# Designing a minibinder against ferrous iron transport protein A

Ferrous iron transport protein A, or FeoA, is a small bacterial protein involved in iron uptake. The binding site spans part of a helix, a loop with exposed hydrophobic side chains, and neighboring strands.

Target sequence: MYSLLANLRPGARGHVAAVDWDRMSLPEGRRLRELGLIEGANVELLHRGSLFLKDPLAVRVGRTTIIIRLAHAAAISIAEGAAA

Starting binder: SEAQEDQFELLVEMLEQLINGVREAMANAKSEKGKEEHRKQFLKESKILSKLFKTFFEQVAAQ

Predicted complex (target, then binder):
Amino acid sequence: MYSLLANLRPGARGHVAAVDWDRMSLPEGRRLRELGLIEGANVELLHRGSLFLKDPLAVRVGRTTIIIRLAHAAAISIAEGAAA
Amino acid sequence: SEAQEDQFELLVEMLEQLINGVREAMANAKSEKGKEEHRKQFLKESKILSKLFKTFFEQVAAQ
């Protein structure tokens, strides 16, 4: 089974197994695709909710670091790296 | 690009969250120990956000 990007712990790695594009508006989906969040992309969660910085997540996608809202991260399924 | 502009705006929103959060926390603190804990948390989260801004601008410059 896969984990949601929104539920990964900092440091967790994997690849995008699926994106539920229907849970996003067309402009939102286009922007995420431009940022590289498509099936097969390698990801690492860098930061998730803390006391003051609550919503957006910081994720490494390939060689690029991006910020994504929790609502969108909940639409992205991750196959975590090699069962490690 | 539109994605880069959106990314910058999200970072600015995080900065606003951090500033407003610590202002409220310090205003509501009832002891010096409570204030010290808020300062420590603010420093920790500020370091996170500072690195994210630095990384974003480095990525823009590499374009």

Every structure and binding effect here is a computed prediction, and none has been measured.

The 63-residue binder meets the target with two helices. The first runs from the target's Arg31 and Leu35, across Ile67, to the loop around Phe52. The second returns from that loop to Thr65. Each round mutates the current lead, the best design so far.

## Round 1: Leu18Phe and Gln59Gly

The first variant pairs Leu18Phe with Gln59Gly. Predicted outcome: a large loss of affinity.

In the first helix, Phe18 keeps leucine's contact with the target's Phe52 and adds Leu53. In the second, Gly59 gives up glutamine's packing against target Thr64 and Thr65 and its hydrogen bond to the Thr65 backbone. That lost attachment may outweigh the added packing, so the starting design remains the lead.

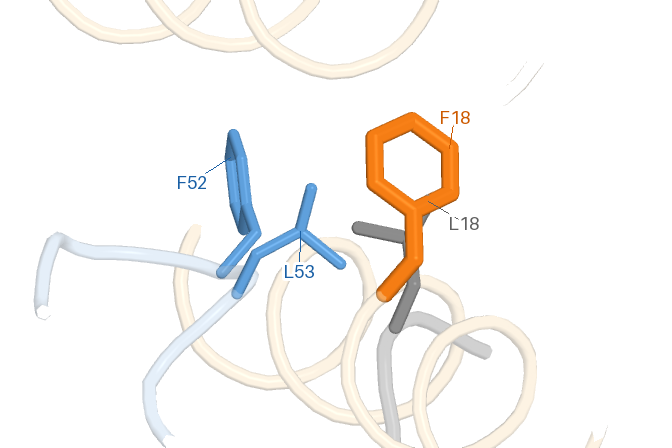
Leu18Phe beside target Phe52 and Leu53, with the old side chain gray, the new one orange and target residues blue. In every panel, a dashed line is a polar contact in that particular model; some don't hold up in repeat predictions, and the text doesn't count them.

## Round 2: Glu13Trp and Gln17Ile

The Glu13Trp/Gln17Ile variant's predicted affinity sinks below that of the current lead.

Glu13 forms a salt bridge with the target's Arg69, and Gln17 hydrogen-bonds to its Lys54 backbone. Their replacements only pack, Trp13 against target Asp55 and Pro56, and Ile17 against Leu53. Extra hydrophobic contact apparently does not repay the lost polar interactions.

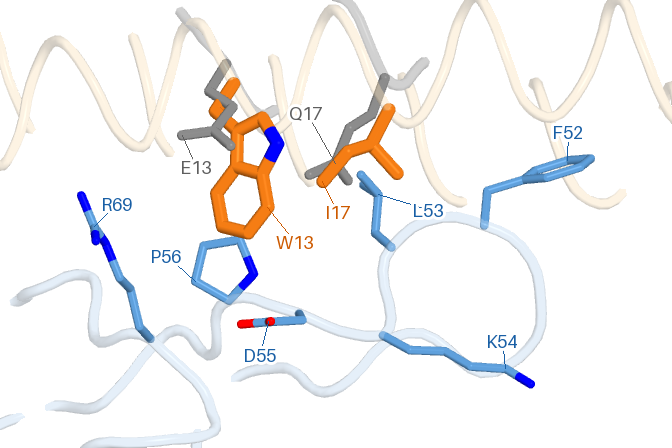
Glu13Trp and Gln17Ile near target Leu53, Lys54, Asp55, Pro56 and Arg69.

## Round 3: Phe42Val and Glu45Gln

Carrying Phe42Val and Glu45Gln, the binder is predicted to bind far worse than the current lead.

Either residue at position 42 only grazes the target's Phe52. Glu45, however, hydrogen-bonds to target Ser50 and the backbone of Leu51, Phe52 and Leu53. Gln45 keeps much of this but loses Leu51. A charged carboxylate generally accepts hydrogen bonds more strongly than an amide, which may matter here, though Val42 could share the blame.

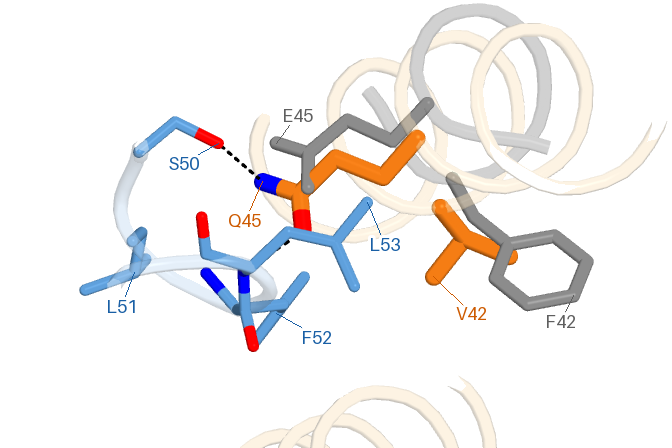
Phe42Val and Glu45Gln at the target loop from Ser50 to Leu53.

## Round 4: Ala25Val and Phe42Ile

Introduce Ala25Val and Phe42Ile, and what you get is a predicted decline in binding.

Val25 touches the target's Phe52 as alanine does, and Ile42 now packs against it too. But the binder's Leu18 and Val22 lose that ring. The new branched side chains may disturb how it sits between the helices.

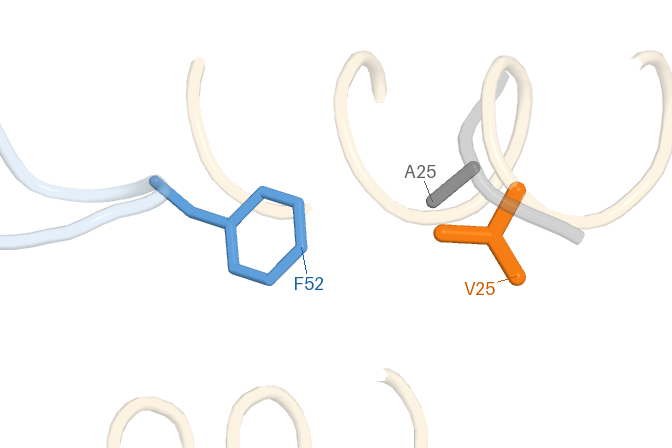
Ala25Val next to target Phe52.

## Round 5: Asp6Glu and Thr55Pro

For Asp6Glu with Thr55Pro, the prediction is a steep loss of affinity.

Glu6 preserves aspartate's packing and salt bridge with the target's Arg31. Pro55 loses threonine's contact with target Thr65, and the binder's Gln59 loses its backbone hydrogen bond there. Proline disrupts helices, so distortion of the second helix is a plausible cause.

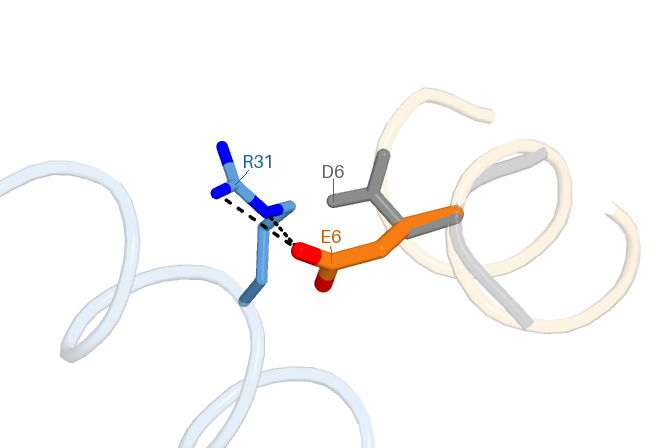
Asp6Glu opposite target Arg31.

## Round 6: Asp6Glu and Leu18Gly

The Asp6Glu/Leu18Gly variant's computed affinity falls short of the current lead's.

Glu6 again holds the target's Arg31. Gly18, lacking a side chain, only brushes the Phe52 that leucine packs against, and the binder's Gln17 loses its hydrogen bond. Lost packing and a more flexible helix could explain the drop, although Asp6Glu is never tested alone.

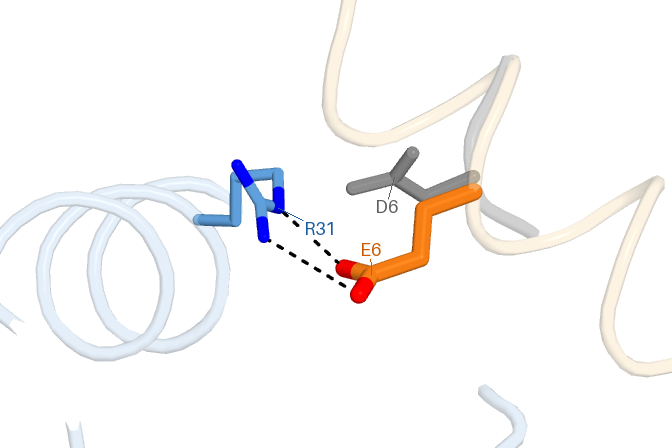
Asp6Glu with target Arg31.

## Round 7: Met14Thr and His38Tyr

With Met14Thr and His38Tyr, the binder is expected to bind better than the current lead.

In the second helix, His38 hardly reaches the target's Phe52, whereas the larger Tyr38 packs against both Leu51 and Phe52. Thr14 keeps methionine's contact with target Pro56 but gives up Leu53 and Ile67, while the binder's Leu18 picks up Leu53. Better coverage of the hydrophobic loop may explain the gain, but neither mutation can be credited alone. Both carry forward in the new lead.

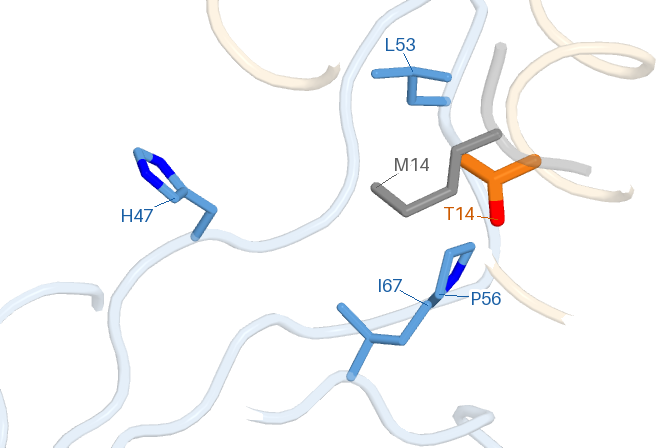
Met14Thr among target His47, Leu53, Pro56 and Ile67.

## Round 8: Leu11Phe and Glu45Lys

Introduce Leu11Phe and Glu45Lys, and predicted binding declines sharply.

No reliable binding arrangement emerges, so the new contacts are unknown. In the lead, Leu11 rests on the target's Ile67 and Glu45 grips the loop from Ser50 to Leu53. Lysine cannot accept hydrogen bonds as glutamate does, and phenylalanine may also fit poorly over Ile67.

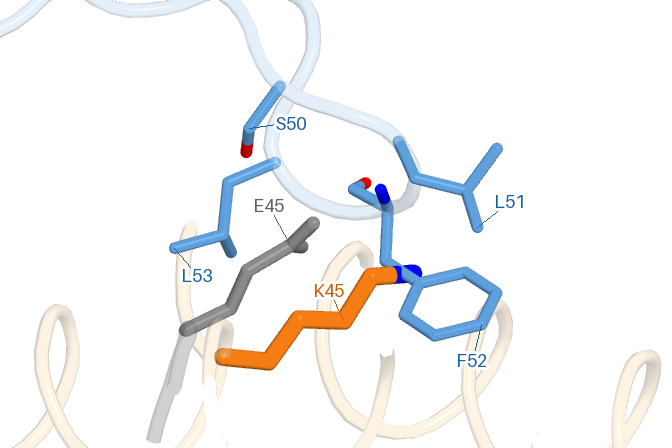
Glu45Lys, overlaid on the lead's pose, beside target Ser50 to Leu53.

## Round 9: Glu2Trp and Leu18Asp

Next come Glu2Trp and Leu18Asp. Predicted outcome: a large drop in affinity.

Trp2 packs against the target's Arg30 and Arg31 but forfeits the lead's salt bridge to Arg31. Asp18 trades packing on target Phe52 and Leu53 for hydrogen bonds to Ser50 and the Leu51 backbone, while the binder's Glu45 loses Ser50. A second acid here may simply compete with the first, at the cost of hydrophobic contact.

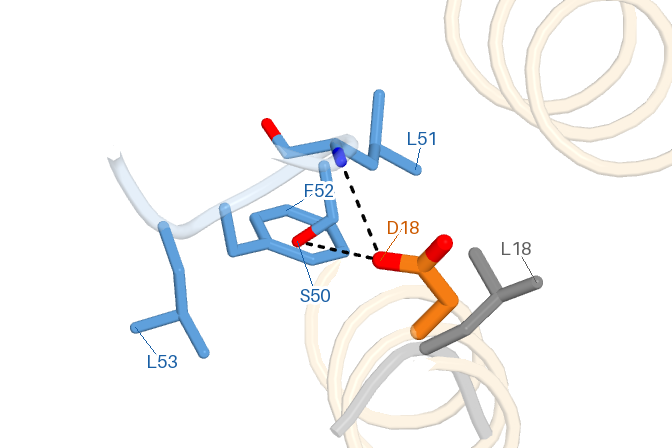
Leu18Asp at the target loop from Ser50 to Leu53.

## Round 10: Glu2Tyr and Gln7Leu

The Glu2Tyr/Gln7Leu variant's modelled affinity lands far below the current lead's.

Tyr2 loses the Arg31 salt bridge and finds no stable partner. Gln7 packs against the target's Leu35 and Ile66 and hydrogen-bonds to its Ile67 backbone, but Leu7 cannot make that bond and only skims the surface. The binder shifts, and its Ala3 and Asp6 lose their packing on the target helix. The replaced polar residues may help hold it in register.

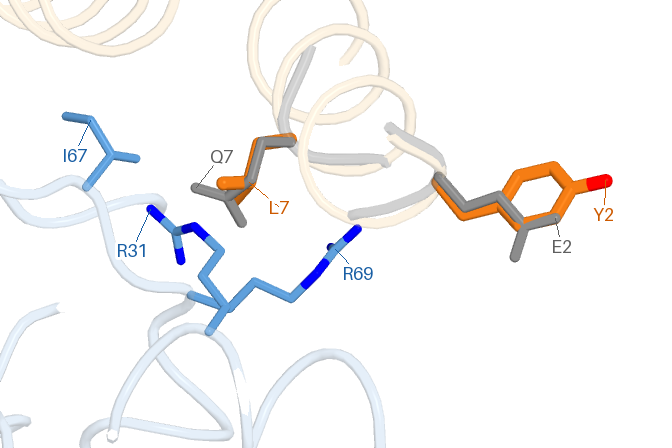
Glu2Tyr and Gln7Leu near target Arg31, Ile67 and Arg69, with the old binder overlaid on the new pose.

## Round 11: Thr14Ile and Ile48Val

Carrying Thr14Ile and Ile48Val, the binder is predicted to bind worse than the current lead.

Ile14 keeps the target's Pro56, Val48 keeps its His47, and both add Leu53. The only loss is packing between the binder's Gln59 and target Thr64, so the contacts do not readily explain the result.

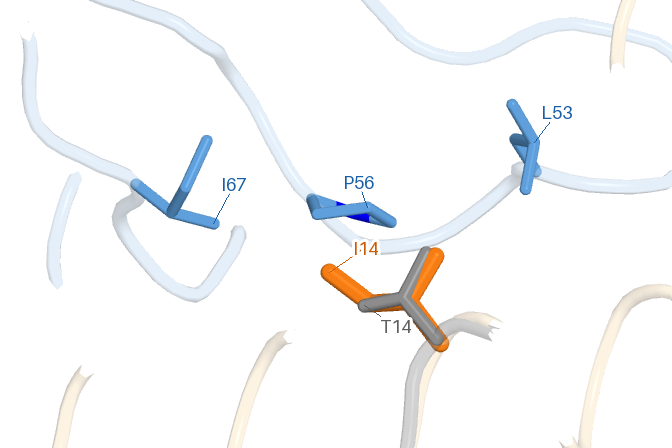
Thr14Ile near target Leu53, Pro56 and Ile67.

## Round 12: Ala3His and Gln7Arg

Introduce Ala3His and Gln7Arg, and the result is a steep predicted decline in binding.

The complex cannot be modelled with confidence. In the lead, Ala3 sits against the target's Glu34 and Leu35, with Gln7 a helical turn away. Larger residues may crowd this spot, and arginine may be unable to reproduce glutamine's backbone hydrogen bond.

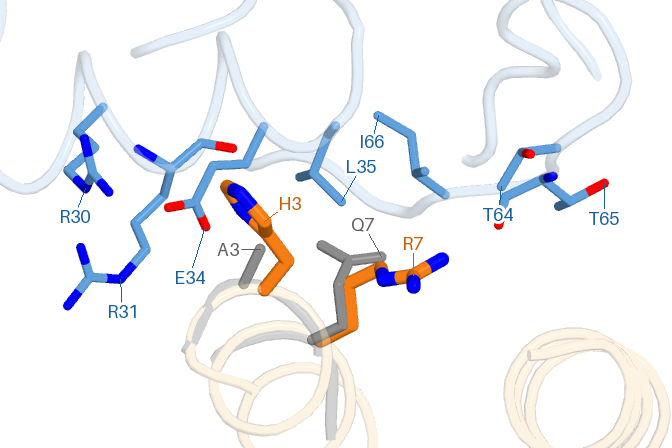
Ala3His and Gln7Arg, overlaid on the lead's pose, near target Arg31, Glu34, Leu35 and Ile66.

## Round 13: Leu10Pro and Glu45Ile

For Leu10Pro with Glu45Ile, the predicted outcome is a major loss of affinity.

Again the binder has no dependable placement. Leu10 normally lies along the target's Ile67, Ile68 and Arg69, and proline could both remove that packing and kink the first helix. Isoleucine's side chain offers none of Glu45's hydrogen bonds to the loop. Either change might be enough.

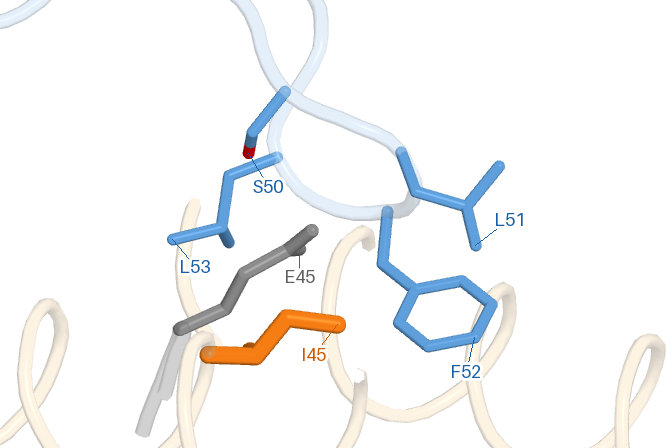
Glu45Ile, overlaid on the lead's pose, beside target Ser50 to Leu53.

## Round 14: Gln7His and Glu13Leu

The Gln7His/Glu13Leu variant's expected affinity sinks far below the current lead's.

Its position on the target is uncertain. Leucine cannot form Glu13's salt bridge with target Arg69, and histidine, though polar, may lack the geometry for Gln7's bond to the Ile67 backbone. Every replacement of Gln7 so far has fared badly, though always alongside another mutation.

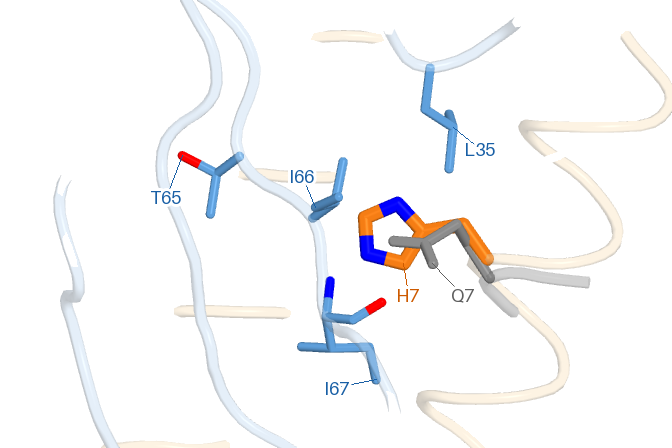
Gln7His near target Leu35, Thr65, Ile66 and Ile67.

## Round 15: Leu18Met and Glu45Asp

Carrying Leu18Met and Glu45Asp, the binder is predicted to bind better than the current lead.

Met18 retains leucine's packing on the target's Phe52 and Leu53. The shorter Asp45 lets go of target Leu51 but keeps hydrogen bonds to Ser50 and the Phe52 and Leu53 backbone. The binder's Phe42 now packs against Phe52, and its Ile48 against Leu53. A compact acid and a flexible methionine may together let the loop settle more snugly. This variant becomes the lead.

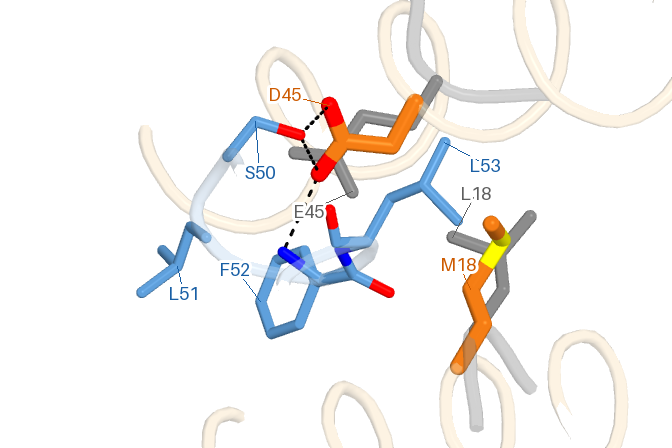
Leu18Met and Glu45Asp around the target loop from Ser50 to Leu53.

## Round 16: Leu11Tyr and Val22Phe

Introduce Leu11Tyr and Val22Phe, and computed binding weakens.

Tyr11 still meets the target's Ile67, and Phe22 still meets its Phe52. However, the binder's Met18 loses target Leu53, and the binder's Leu52 loses Ile67. The bulkier rings may push their neighbors off the surface.

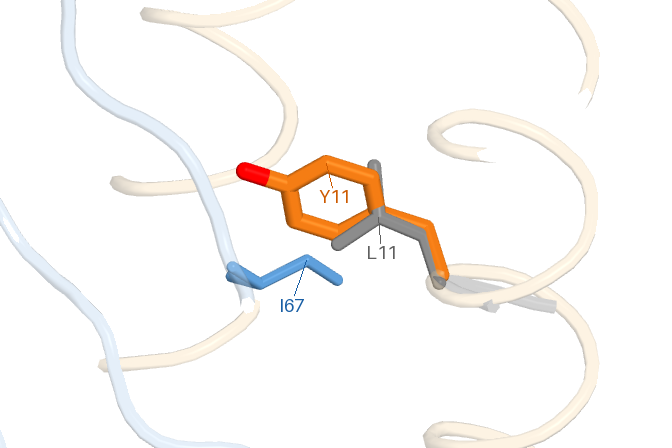
Leu11Tyr against target Ile67.

## Round 17: Met18Tyr and Tyr38Ile

This variant combines Met18Tyr and Tyr38Ile. Predicted outcome: a large loss of affinity.

Tyr18 keeps methionine's partners, the target's Phe52 and Leu53, while Ile38 keeps Phe52 but loses Leu51. The binder's Gln41 and Phe42 also lose packing on the loop, and Asp45 loses its bond to the Phe52 backbone. Moving the aromatic bulk from one helix to the other seems to loosen the whole grip.

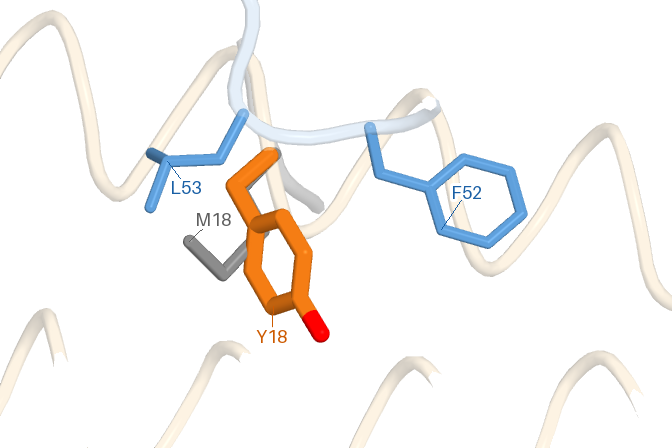
Met18Tyr beside target Phe52 and Leu53.

## Round 18: Ala3His and Met18Leu

The Ala3His/Met18Leu variant's predicted affinity falls far below the current lead's.

His3 keeps alanine's contact with the target's Leu35 but loses Glu34. Leu18 only grazes target Phe52 and Leu53, where methionine packs. Leucine serves in earlier leads, so it may suit Asp45 less well than Glu45, or histidine may be the main problem.

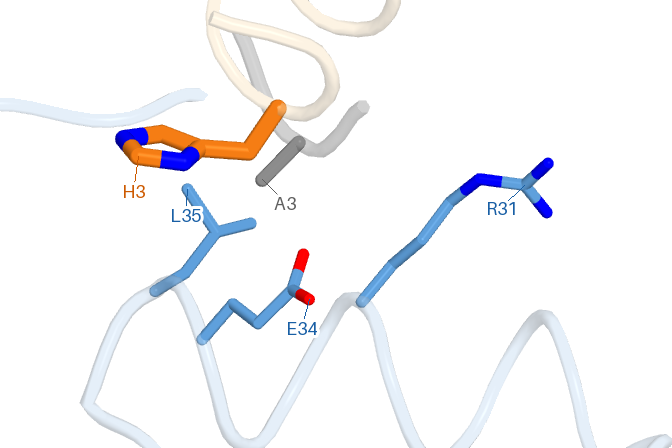
Ala3His near target Arg31, Glu34 and Leu35.

## What this target wants from a binder

The best design comes from round 15 and carries Met14Thr, Leu18Met, His38Tyr and Glu45Asp. It is predicted to bind better than the starting design, with a confidently modelled interface.

Final binder: SEAQEDQFELLVETLEQMINGVREAMANAKSEKGKEEYRKQFLKDSKILSKLFKTFFEQVAAQ

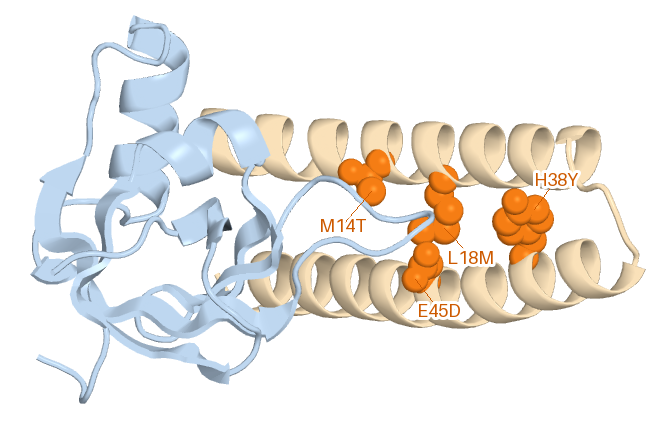
The final complex, with the target pale blue, the binder pale orange and the side chains that differ from the start as orange spheres.

Because the mutations come in pairs, preferences at single positions remain inferences. At the target's loop, the predictions favor an acid at binder position 45, with aspartate in the best design, hydrogen-bonding to Ser50 and the backbone. Around it, the binder's Met18, Val22, Ala25, Tyr38 and Phe42 enclose the target's Phe52, while Thr14 rests on Pro56.

Along the strands, they favor binder Gln7 and Gln59 for backbone hydrogen bonds, and leucines at 10, 11 and 52 to cover target Ile67. Acids at binder positions 2, 6 and 13 complement the target's Arg31 and Arg69, and a small Ala3 fits against its helix.

The predictions argue against proline or glycine in the contacting helices, trading polar anchors for hydrophobic bulk, and larger residues at binder positions 3, 11, 22 and 25. At position 18, they favor a flexible hydrophobic side chain over an aromatic or charged one.